A binder for this site must cover exposed hydrophobic side chains while finding hydrogen-bond partners for the loop backbone between them. The target, the flavin reductase (DIM6/NTAB) family NADH-FMN oxidoreductase RutF from Nocardia, presents both kinds of surface close together.

Target sequence: MFHRARRYLTRLGVVAARALRRHRSVLVTVYLANDPLALITGYTPGTALTLADRFDLDLTPRLADTALLERVFARDTGGPDDVVLGRIFDALNDHPEPGDEHLTTRWYSGGRRSLSVGDVVALSGRHYACAPIGWEPIAAPD

Starting design, a helical minibinder of 69 residues: MKELRKKYKLSEEDEELIEEIEALFKEQAKKSGDPEFYYKLMQGAYNVLQHYGAEELREILEELKKKYQ

Co-folded model of the target and the binder:
């Protein structure tokens, strides 16, 4: 009895997860800092930025990877955005996770330098500066 | 990291500058406990070198030295 019911619930969970994956994306906007000091010491209000790219990122989770990372990051602070930002940082530093290789190709085909400290990434309307440790929420830059 | 050095072929003068920066950042990386800290800071340093030049990176290094002395 439990084995059969668990199998039905697992199948319903798979269908729901697939539907959620098709509807989960975030608009990513990447700004590169135009201040050499910021590339080492970090963003400050007033740092000049150049809009470098904007794209939709598929947030469909790879359940095993996401569940593990969420447990780790929930205990170390940092929310789901930090996981997404880490994915972006890795791809824009020529170390894409499997499935993110197209982001790397897109980025460097535009002749851009690697993403670094001082640069800003927006996930929809939430802006984050790449800091030496983690990502710092910031107000939307003017 | 050695991989960043291979990515960016350096003159002998630029290698000396990068070695000074590596020493400074390795000391700070020991304090952070974050394995990505050193990589992120060195990537920033290489970006400054490649896109702004060695004189700019040297000036930033001298400012950092004053701050940490």
């Amino acid at each position: 009895m439990f084995h059969r019911a668990r199998r039905y619930l697992t199948r319903l969970g798979v269908v729901a997860a697939r539907a959620l994956r098709r509807h989960r994306s975030v608009l990513v906007t990447v700004y590169l800092a135009n201040d050499p000091l910021a590339l080492i010491t970090g963003y400050t209000p007033g740092t000049a930025l150049t809009l470098a790219d904007r794209f939709d990122l598929d947030l469909t989770p790879r359940l095993a990877d996401t569940a593990l990372l969420e447990r780790v990051f929930a205990r170390d602070t940092g929310g789901p955005d930090d996981v997404v930002l880490g994915r972006i940082f890795d791809a824009l530093n020529d170390h894409p996770e499997p499935g993110d290789e197209h982001l790397t190709t897109r980025w460097y085909s535009g002749g851009r330098r690697s993403l670094s400290v001082g640069d800003v990434v927006a996930l929809s309307g939430r802006h984050y500066a790449c800091a030496p440790i983690g990502w710092e929420p910031i107000a939307a830059p003017d | 990291m050695k991989e960043l050095r291979k990515k960016y072929k350096l003159s002998e003068e630029d290698e000396e500058l990068i070695e000074e920066i590596e020493a400074l950042f390795k000391e700070q990386a020991k304090k952070s406990g974050d394995p990505e800290f050193y990589y992120k800071l060195m990537q920033g340093a290489y970006n400054v070198l490649q896109h702004y030049g060695a004189e700019e990176l040297r000036e930033i290094l001298e400012e950092l030295k004053k701050k940490y002395q």

All structures and binding effects described here are computed, not measured. Each candidate is made from the best design so far and compared with it.

## Candidate 1

Owing to p.Asp14Tyr/p.Phe25Ile/p.Asn47Met/p.Tyr52Phe, the complex is predicted to weaken greatly. In the starting binder, Phe25 rests on target Ile40, Asn47 hydrogen-bonds to target Ser114 and Ser116, and Tyr52 bonds to the backbone of target Asn34. Binder Asp14 has no steady partner. The variant cannot be placed reliably, so no single substitution can be blamed. The starting design is kept.

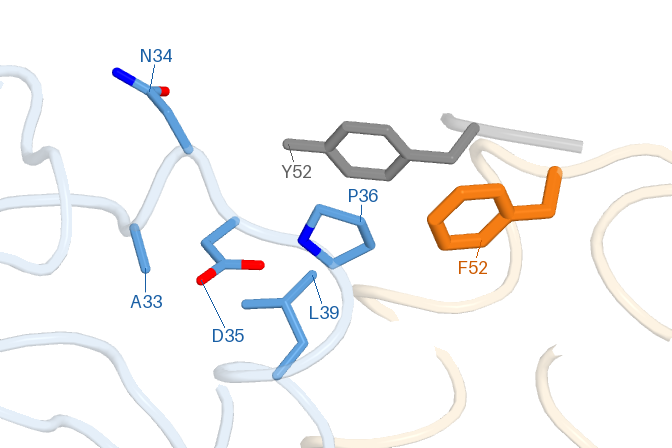
Binder p.Tyr52Phe overlaid on the earlier pose, with the old side chain gray, the new one orange and target Asn34, Pro36 and Leu39 blue. The close-ups each come from a single predicted structure, whose polar contacts are dashed; the text goes by what most predictions agree on, which may be fewer bonds.

## Candidate 2

After p.Tyr52Phe alone, the binder shows a large predicted gain in affinity. Removing the hydroxyl sacrifices the bond to target Asn34, but the ring now packs against target Asn34 and Leu39 as well as Pro36. A fully nonpolar ring probably suits this patch because it costs less to strip of water. Elsewhere, binder Tyr39 gains contact with target Asn93 and His95, while binder Glu36 approaches the like-charged target Asp90. Phe52 is carried forward.

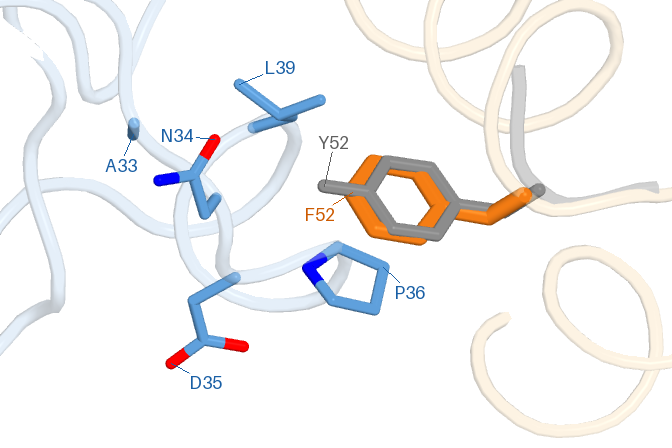
Binder p.Tyr52Phe beside target Asn34, Pro36 and Leu39.

## Candidate 3

The predicted effect of p.Asp34Glu on binding is a reduction. Asp34, in a binder loop, hydrogen-bonds to the backbone of target Gly134, whereas glutamate lies against target Ile133. The charge is unchanged, so the extra methylene may carry the carboxylate past its partner. Binder Lys7 also loses its bond to target Ser114. Asp34 stays.

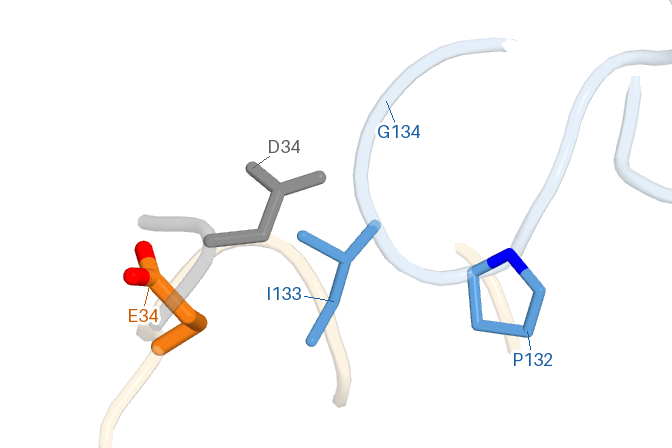
Binder p.Asp34Glu beside target Pro132, Ile133 and Gly134.

## Candidate 4

When p.Lys40Arg is introduced, the modelled complex is much weaker. Lys40, on binder helix 3, lays its hydrocarbon stem against target Phe89, Val117 and Pro132 and bonds to the backbone of target Ala131, Pro132 and Gly134. Arginine keeps Phe89 and the bonds to Ala131 and Gly134, but loses Val117 and Pro132. Its broad tip seems to fit less closely in this design, and lysine is retained.

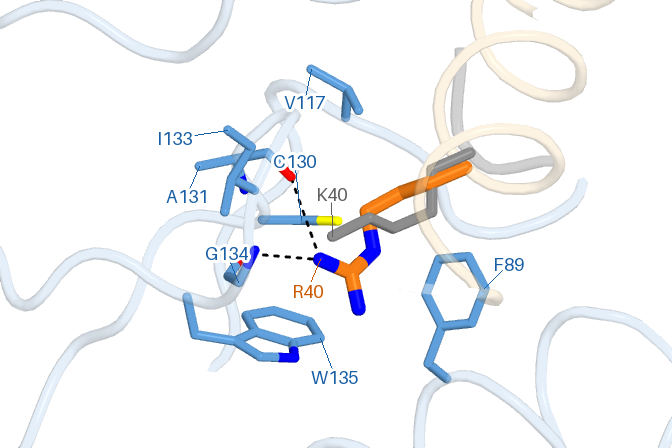
Binder p.Lys40Arg among target Phe89, Val117, Ala131 and Gly134.

## Candidate 5

Owing to p.Lys40Phe, the complex is expected to weaken sharply. No dependable binding geometry emerges. Phenylalanine supplies hydrophobic surface but cannot donate the hydrogen bonds that lysine offers the target backbone, which plausibly contributes to the loss. The substitution is discarded.

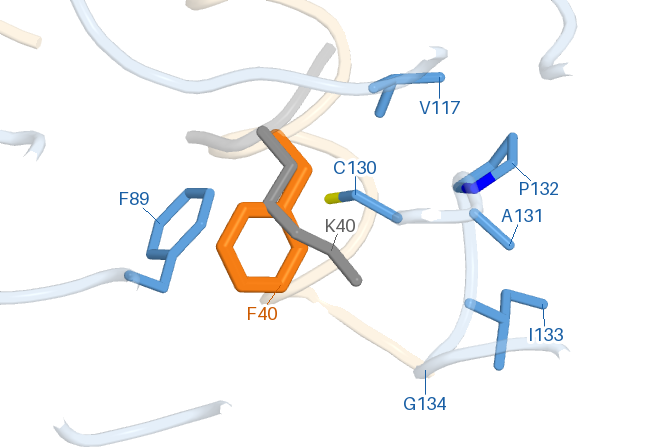
Binder p.Lys40Phe overlaid on the earlier pose, near target Phe89, Val117 and Pro132.

## Candidate 6

After p.Ile60Val, the binder shows a large loss in predicted affinity. From binder helix 4, both side chains touch target Pro36, Leu37 and Ile40, so the local partners do not explain the result. Valine, one carbon smaller, may fill the patch less completely. Farther away, binder Tyr39 loses its contact with target Phe89 and its bond to Asn93. Ile60 stays.

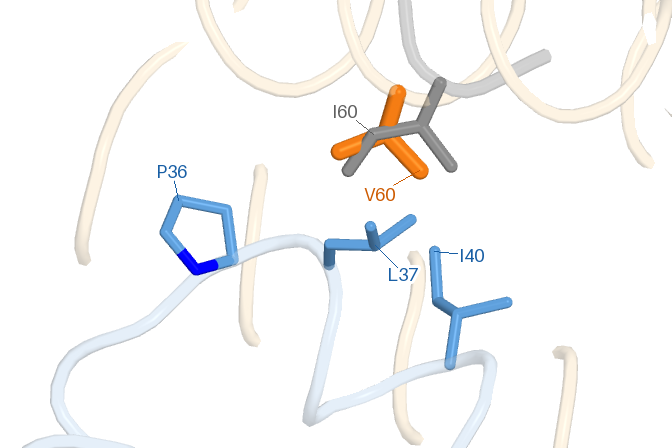
Binder p.Ile60Val beside target Pro36, Leu37 and Ile40.

## Candidate 7

The computed effect of p.Glu3Gln/p.Ser32Trp/p.Glu56Val/p.Glu63Trp on binding is a steep reduction. Beforehand, binder Glu3 bonds to target His95, Ser32 grazes target Ile133, Glu56 rests on target Pro36, and Glu63 has no regular partner. The variant's position is uncertain, leaving the added bulk and the lost negative charges as inseparable possibilities. None of the changes is kept.

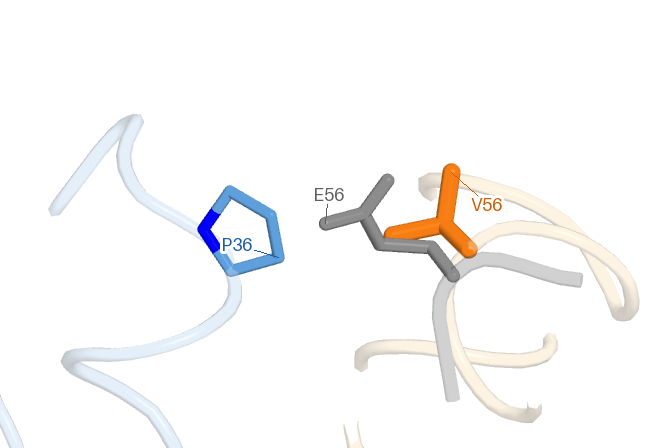
Binder p.Glu56Val with target Pro36.

## Candidate 8

When p.Phe25Ile/p.Leu41Ala/p.Ala45Val/p.Phe52Met is introduced, the predicted complex is far weaker. Binder position 41 loses target Pro132, and position 52 loses target Asn34 while keeping Pro36 and Leu39. Binder position 25 only brushes target Ile40 in either form. New contacts, including binder Val45 against target Ile40, apparently fail to compensate, and the set is rejected.

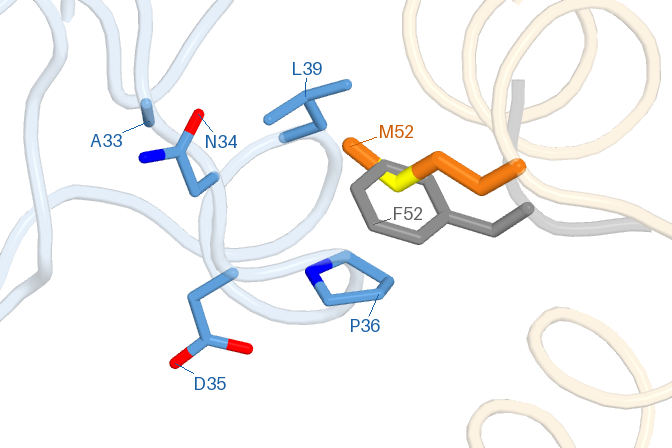
Binder p.Phe52Met beside target Asn34, Pro36 and Leu39.

## Candidate 9

Owing to p.Tyr39Arg/p.Lys40Gln/p.Leu41Lys/p.Val48Met, the modelled complex weakens greatly. The original helix 3 residues span much of the site, from binder Tyr39 on target Phe89, Asn93 and His95 to binder Val48 on target Pro36, Leu39 and Ile40. No trustworthy arrangement is found for their replacements. Losing binder Lys40 is a reasonable suspect, though it is not isolated here. The candidate is dropped.

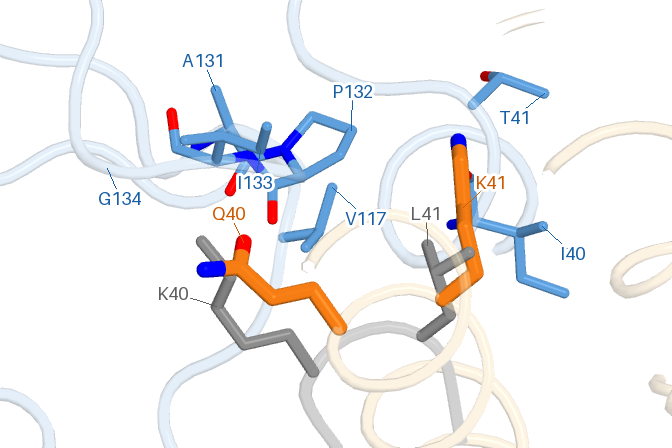
Binder p.Lys40Gln/p.Leu41Lys with target Ile40, Val117 and Pro132.

## Candidate 10

After p.Glu3Gln/p.Tyr8Leu/p.Glu36Lys/p.Phe37Ile, the binder is predicted to lose affinity. Binder Lys36 removes the like-charge pairing with target Asp90 but finds no lasting partner. Binder Gln3 loses the bond to target His95, Leu8 loses a faint contact with target Ser114, and Ile37 keeps target Ile133 but not Pro132. These losses may outweigh any relief of repulsion, and nothing is carried forward.

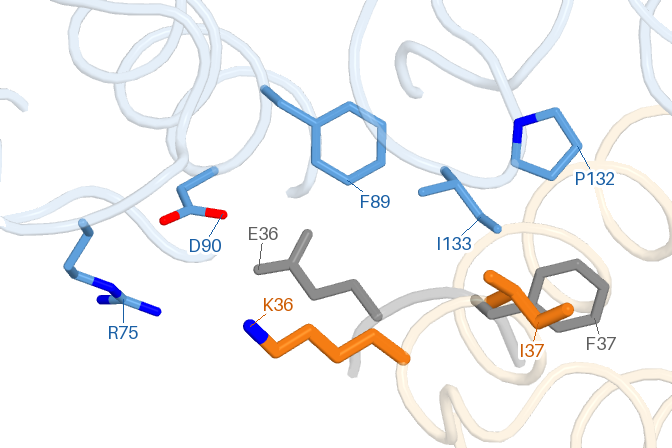
Binder p.Glu36Lys/p.Phe37Ile with target Asp90, Pro132 and Ile133.

## Candidate 11

The expected effect of p.Leu41Gly on binding is a reduction. Binder Leu41 covers target Pro132, whereas glycine merely skims target Ile40. Removing the side chain probably costs packing, and glycine's flexibility may also loosen helix 3. Binder Glu36 gains contacts with target Ile133 and Gly134, but other hydrogen bonds disappear. Leucine is retained.

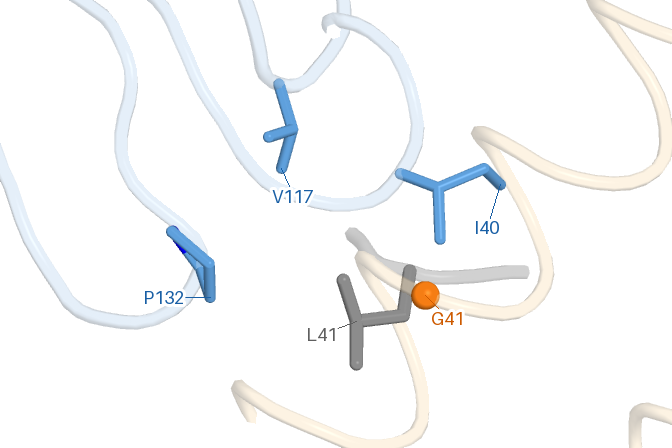
Binder p.Leu41Gly among target Ile40, Val117 and Pro132.

## Candidate 12

When p.Asn47Asp is introduced, the computed complex is much weaker. Asn47, on binder helix 3, leans on target Arg113 and bonds to target Ser116 and the Ser114 backbone. The variant has no reliable placement. Aspartate has the same short reach but no amide donor, so it may be unable either to preserve these bonds or to find alternatives. It is not adopted.

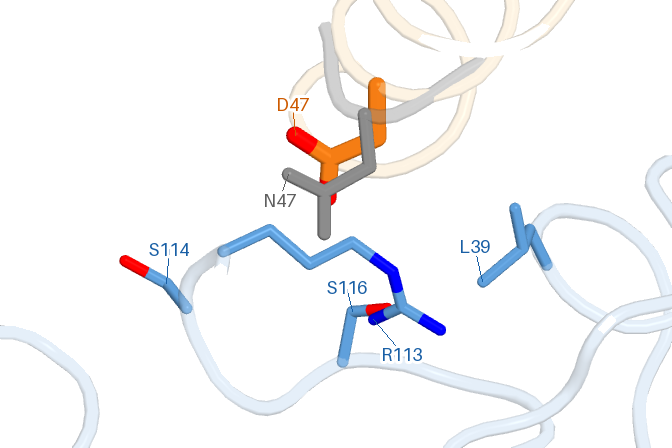
Binder p.Asn47Asp with target Arg113, Ser114 and Ser116.

## Candidate 13

Owing to p.Lys40Leu, the complex is predicted to weaken severely. The new contacts cannot be assigned with confidence. Leucine is shorter than lysine, branched and nonpolar, so this result again suggests that hydrophobicity cannot replace a tip that bonds to target Ala131 and Gly134. Binder Lys40 stays.

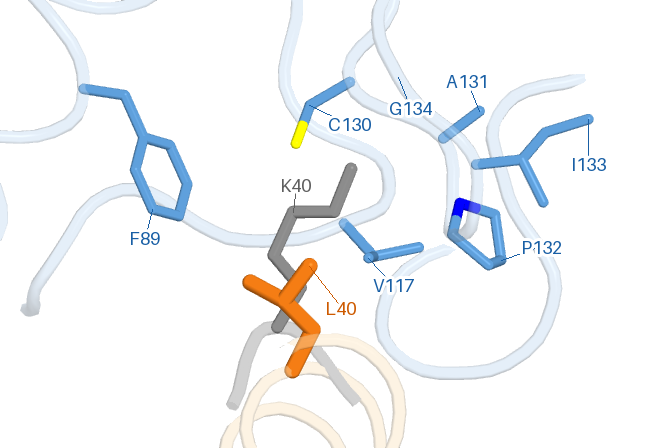
Binder p.Lys40Leu with target Phe89, Ala131, Pro132 and Gly134.

## Candidate 14

After p.Phe37Asn, the binder shows a loss in modelled affinity. The ring of Phe37, early in binder helix 3, covers target Pro132 and Ile133, while asparagine scarcely reaches either. A small amide is probably a poor match for this nonpolar surface, and the substitution is set aside.

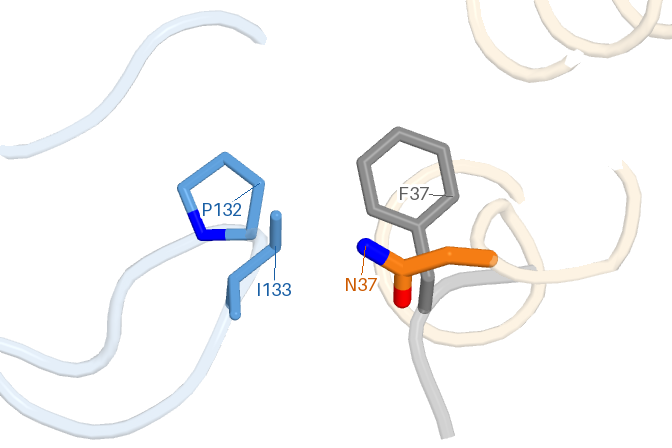
Binder p.Phe37Asn beside target Pro132 and Ile133.

## Candidate 15

The predicted effect of p.Leu41Val/p.Asn47Gln/p.Val48Met/p.Phe52Met on binding is a large reduction. The replaced binder residues meet target Pro132, the Ser114 loop and the patch around Pro36. Each substitution roughly preserves polarity, yet the variant finds no convincing fit. Shape may therefore matter, although the responsible position is unknown. The set is discarded.

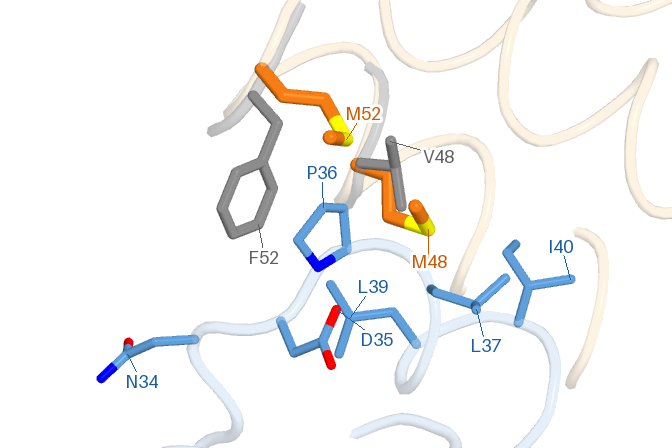
Binder p.Val48Met/p.Phe52Met overlaid on the earlier pose, near target Pro36, Leu39 and Ile40.

## Candidate 16

When p.Phe37Trp/p.Leu41Gln/p.Gln43Ile/p.Asn47Glu is introduced, the predicted complex is tighter. Binder Trp37 covers target Pro132 and Ile133 with a larger ring. Binder Gln41 keeps Pro132 and adds a bond to the backbone of target Ile40. Binder Ile43 trades contacts with target Asn93, Ser114 and Ser116 for packing against Phe89. Binder Glu47 loses the Ser116 bond but still bonds to target Ser114 and lies against Arg113, whose positive charge may suit it.

Binder Glu36 also leaves target Asp90 for Ile133 and the Gly134 backbone, while binder Tyr39 loses its Phe89 contact and Asn93 bond. Greater reach could explain why glutamate is accommodated where aspartate is not, but no substitution can be credited alone. All four enter the best design so far.

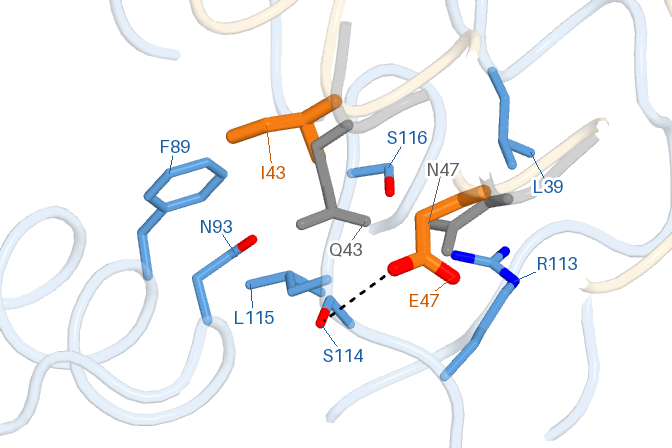
Binder p.Gln43Ile/p.Asn47Glu among target Phe89, Asn93, Arg113 and Ser114.

## Candidate 17

Owing to p.Lys40Tyr, the complex is expected to weaken greatly. Tyrosine touches target Phe89 but loses Val117, Pro132 and the backbone bonds to Ala131 and Gly134. Binder Glu36 also releases the same target loop. A rigid ring probably cannot put its hydroxyl where lysine puts its amine. Lysine is kept.

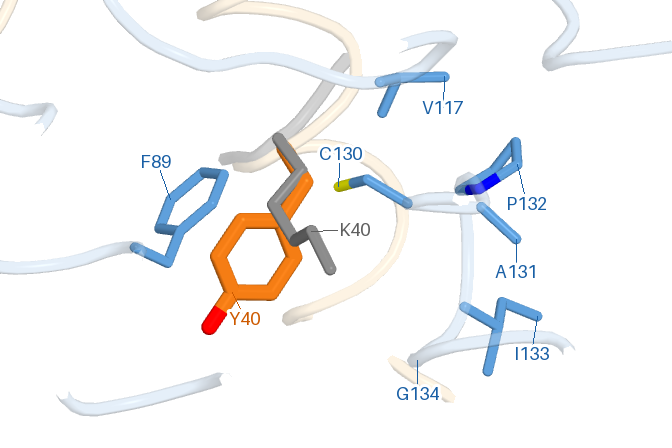
Binder p.Lys40Tyr among target Phe89, Ala131, Pro132 and Gly134.

## Candidate 18

After p.Lys40Arg, the binder shows roughly the same predicted affinity as the best design so far. Arginine again bonds to target Ala131 and Gly134 and loses Val117, but now packs against target Cys130 and Pro132 as well as Phe89. This fuller packing may explain the contrast with candidate 4: the effect of a substitution depends on its neighbors. With no clear gain, Lys40 remains.

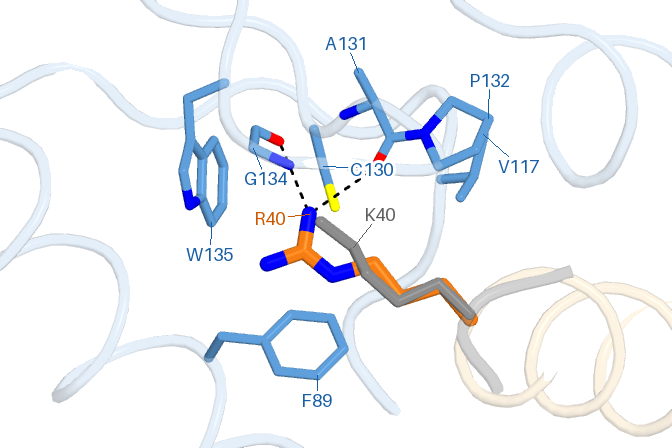
Binder p.Lys40Arg among target Phe89, Cys130, Pro132 and Gly134.

## What the predictions favor

The best design overall is candidate 16, which carries p.Phe37Trp/p.Leu41Gln/p.Gln43Ile/p.Asn47Glu/p.Tyr52Phe. It is predicted to bind far better than the starting design, and its interface is modelled with confidence.

Final sequence: MKELRKKYKLSEEDEELIEEIEALFKEQAKKSGDPEWYYKQMIGAYEVLQHFGAEELREILEELKKKYQ

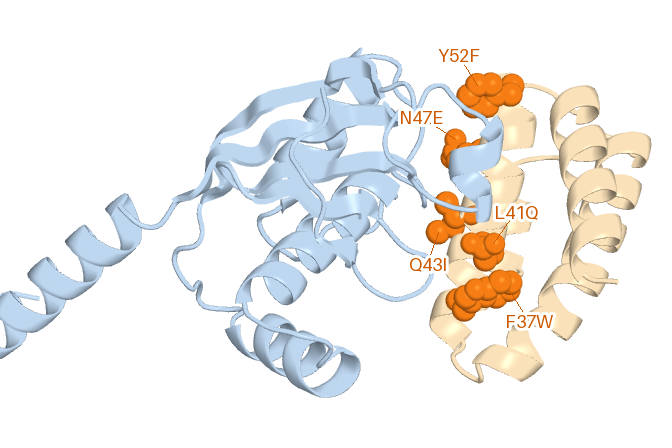
The whole final complex, with the target pale blue, the binder pale orange and side chains that differ from the start as orange spheres.

Binder helix 3 carries most of the interface. At position 40, the predictions favor a long, flexible, positively charged donor that packs against target Phe89 and Pro132 while bonding to the Ala131 and Gly134 backbone. Lysine serves in both settings tested, arginine only in the later one. Nearby, they favor a broad aromatic ring at binder position 37 and a side chain at 41 long enough to reach target Pro132. Binder Ile43 against target Phe89 and Glu47 beside target Arg113 are supported only as a group with binder Trp37 and Gln41.

On the hydrophobic patch around target Pro36, the predictions favor binder Phe52 over tyrosine and Ile60 over valine, with Val48 alongside. They disfavor aromatic or purely nonpolar residues at binder position 40, small residues at 37 and 41, aspartate at 47, and lengthening Asp34 to glutamate. At this site, even a single hydroxyl or methylene deserves its own test.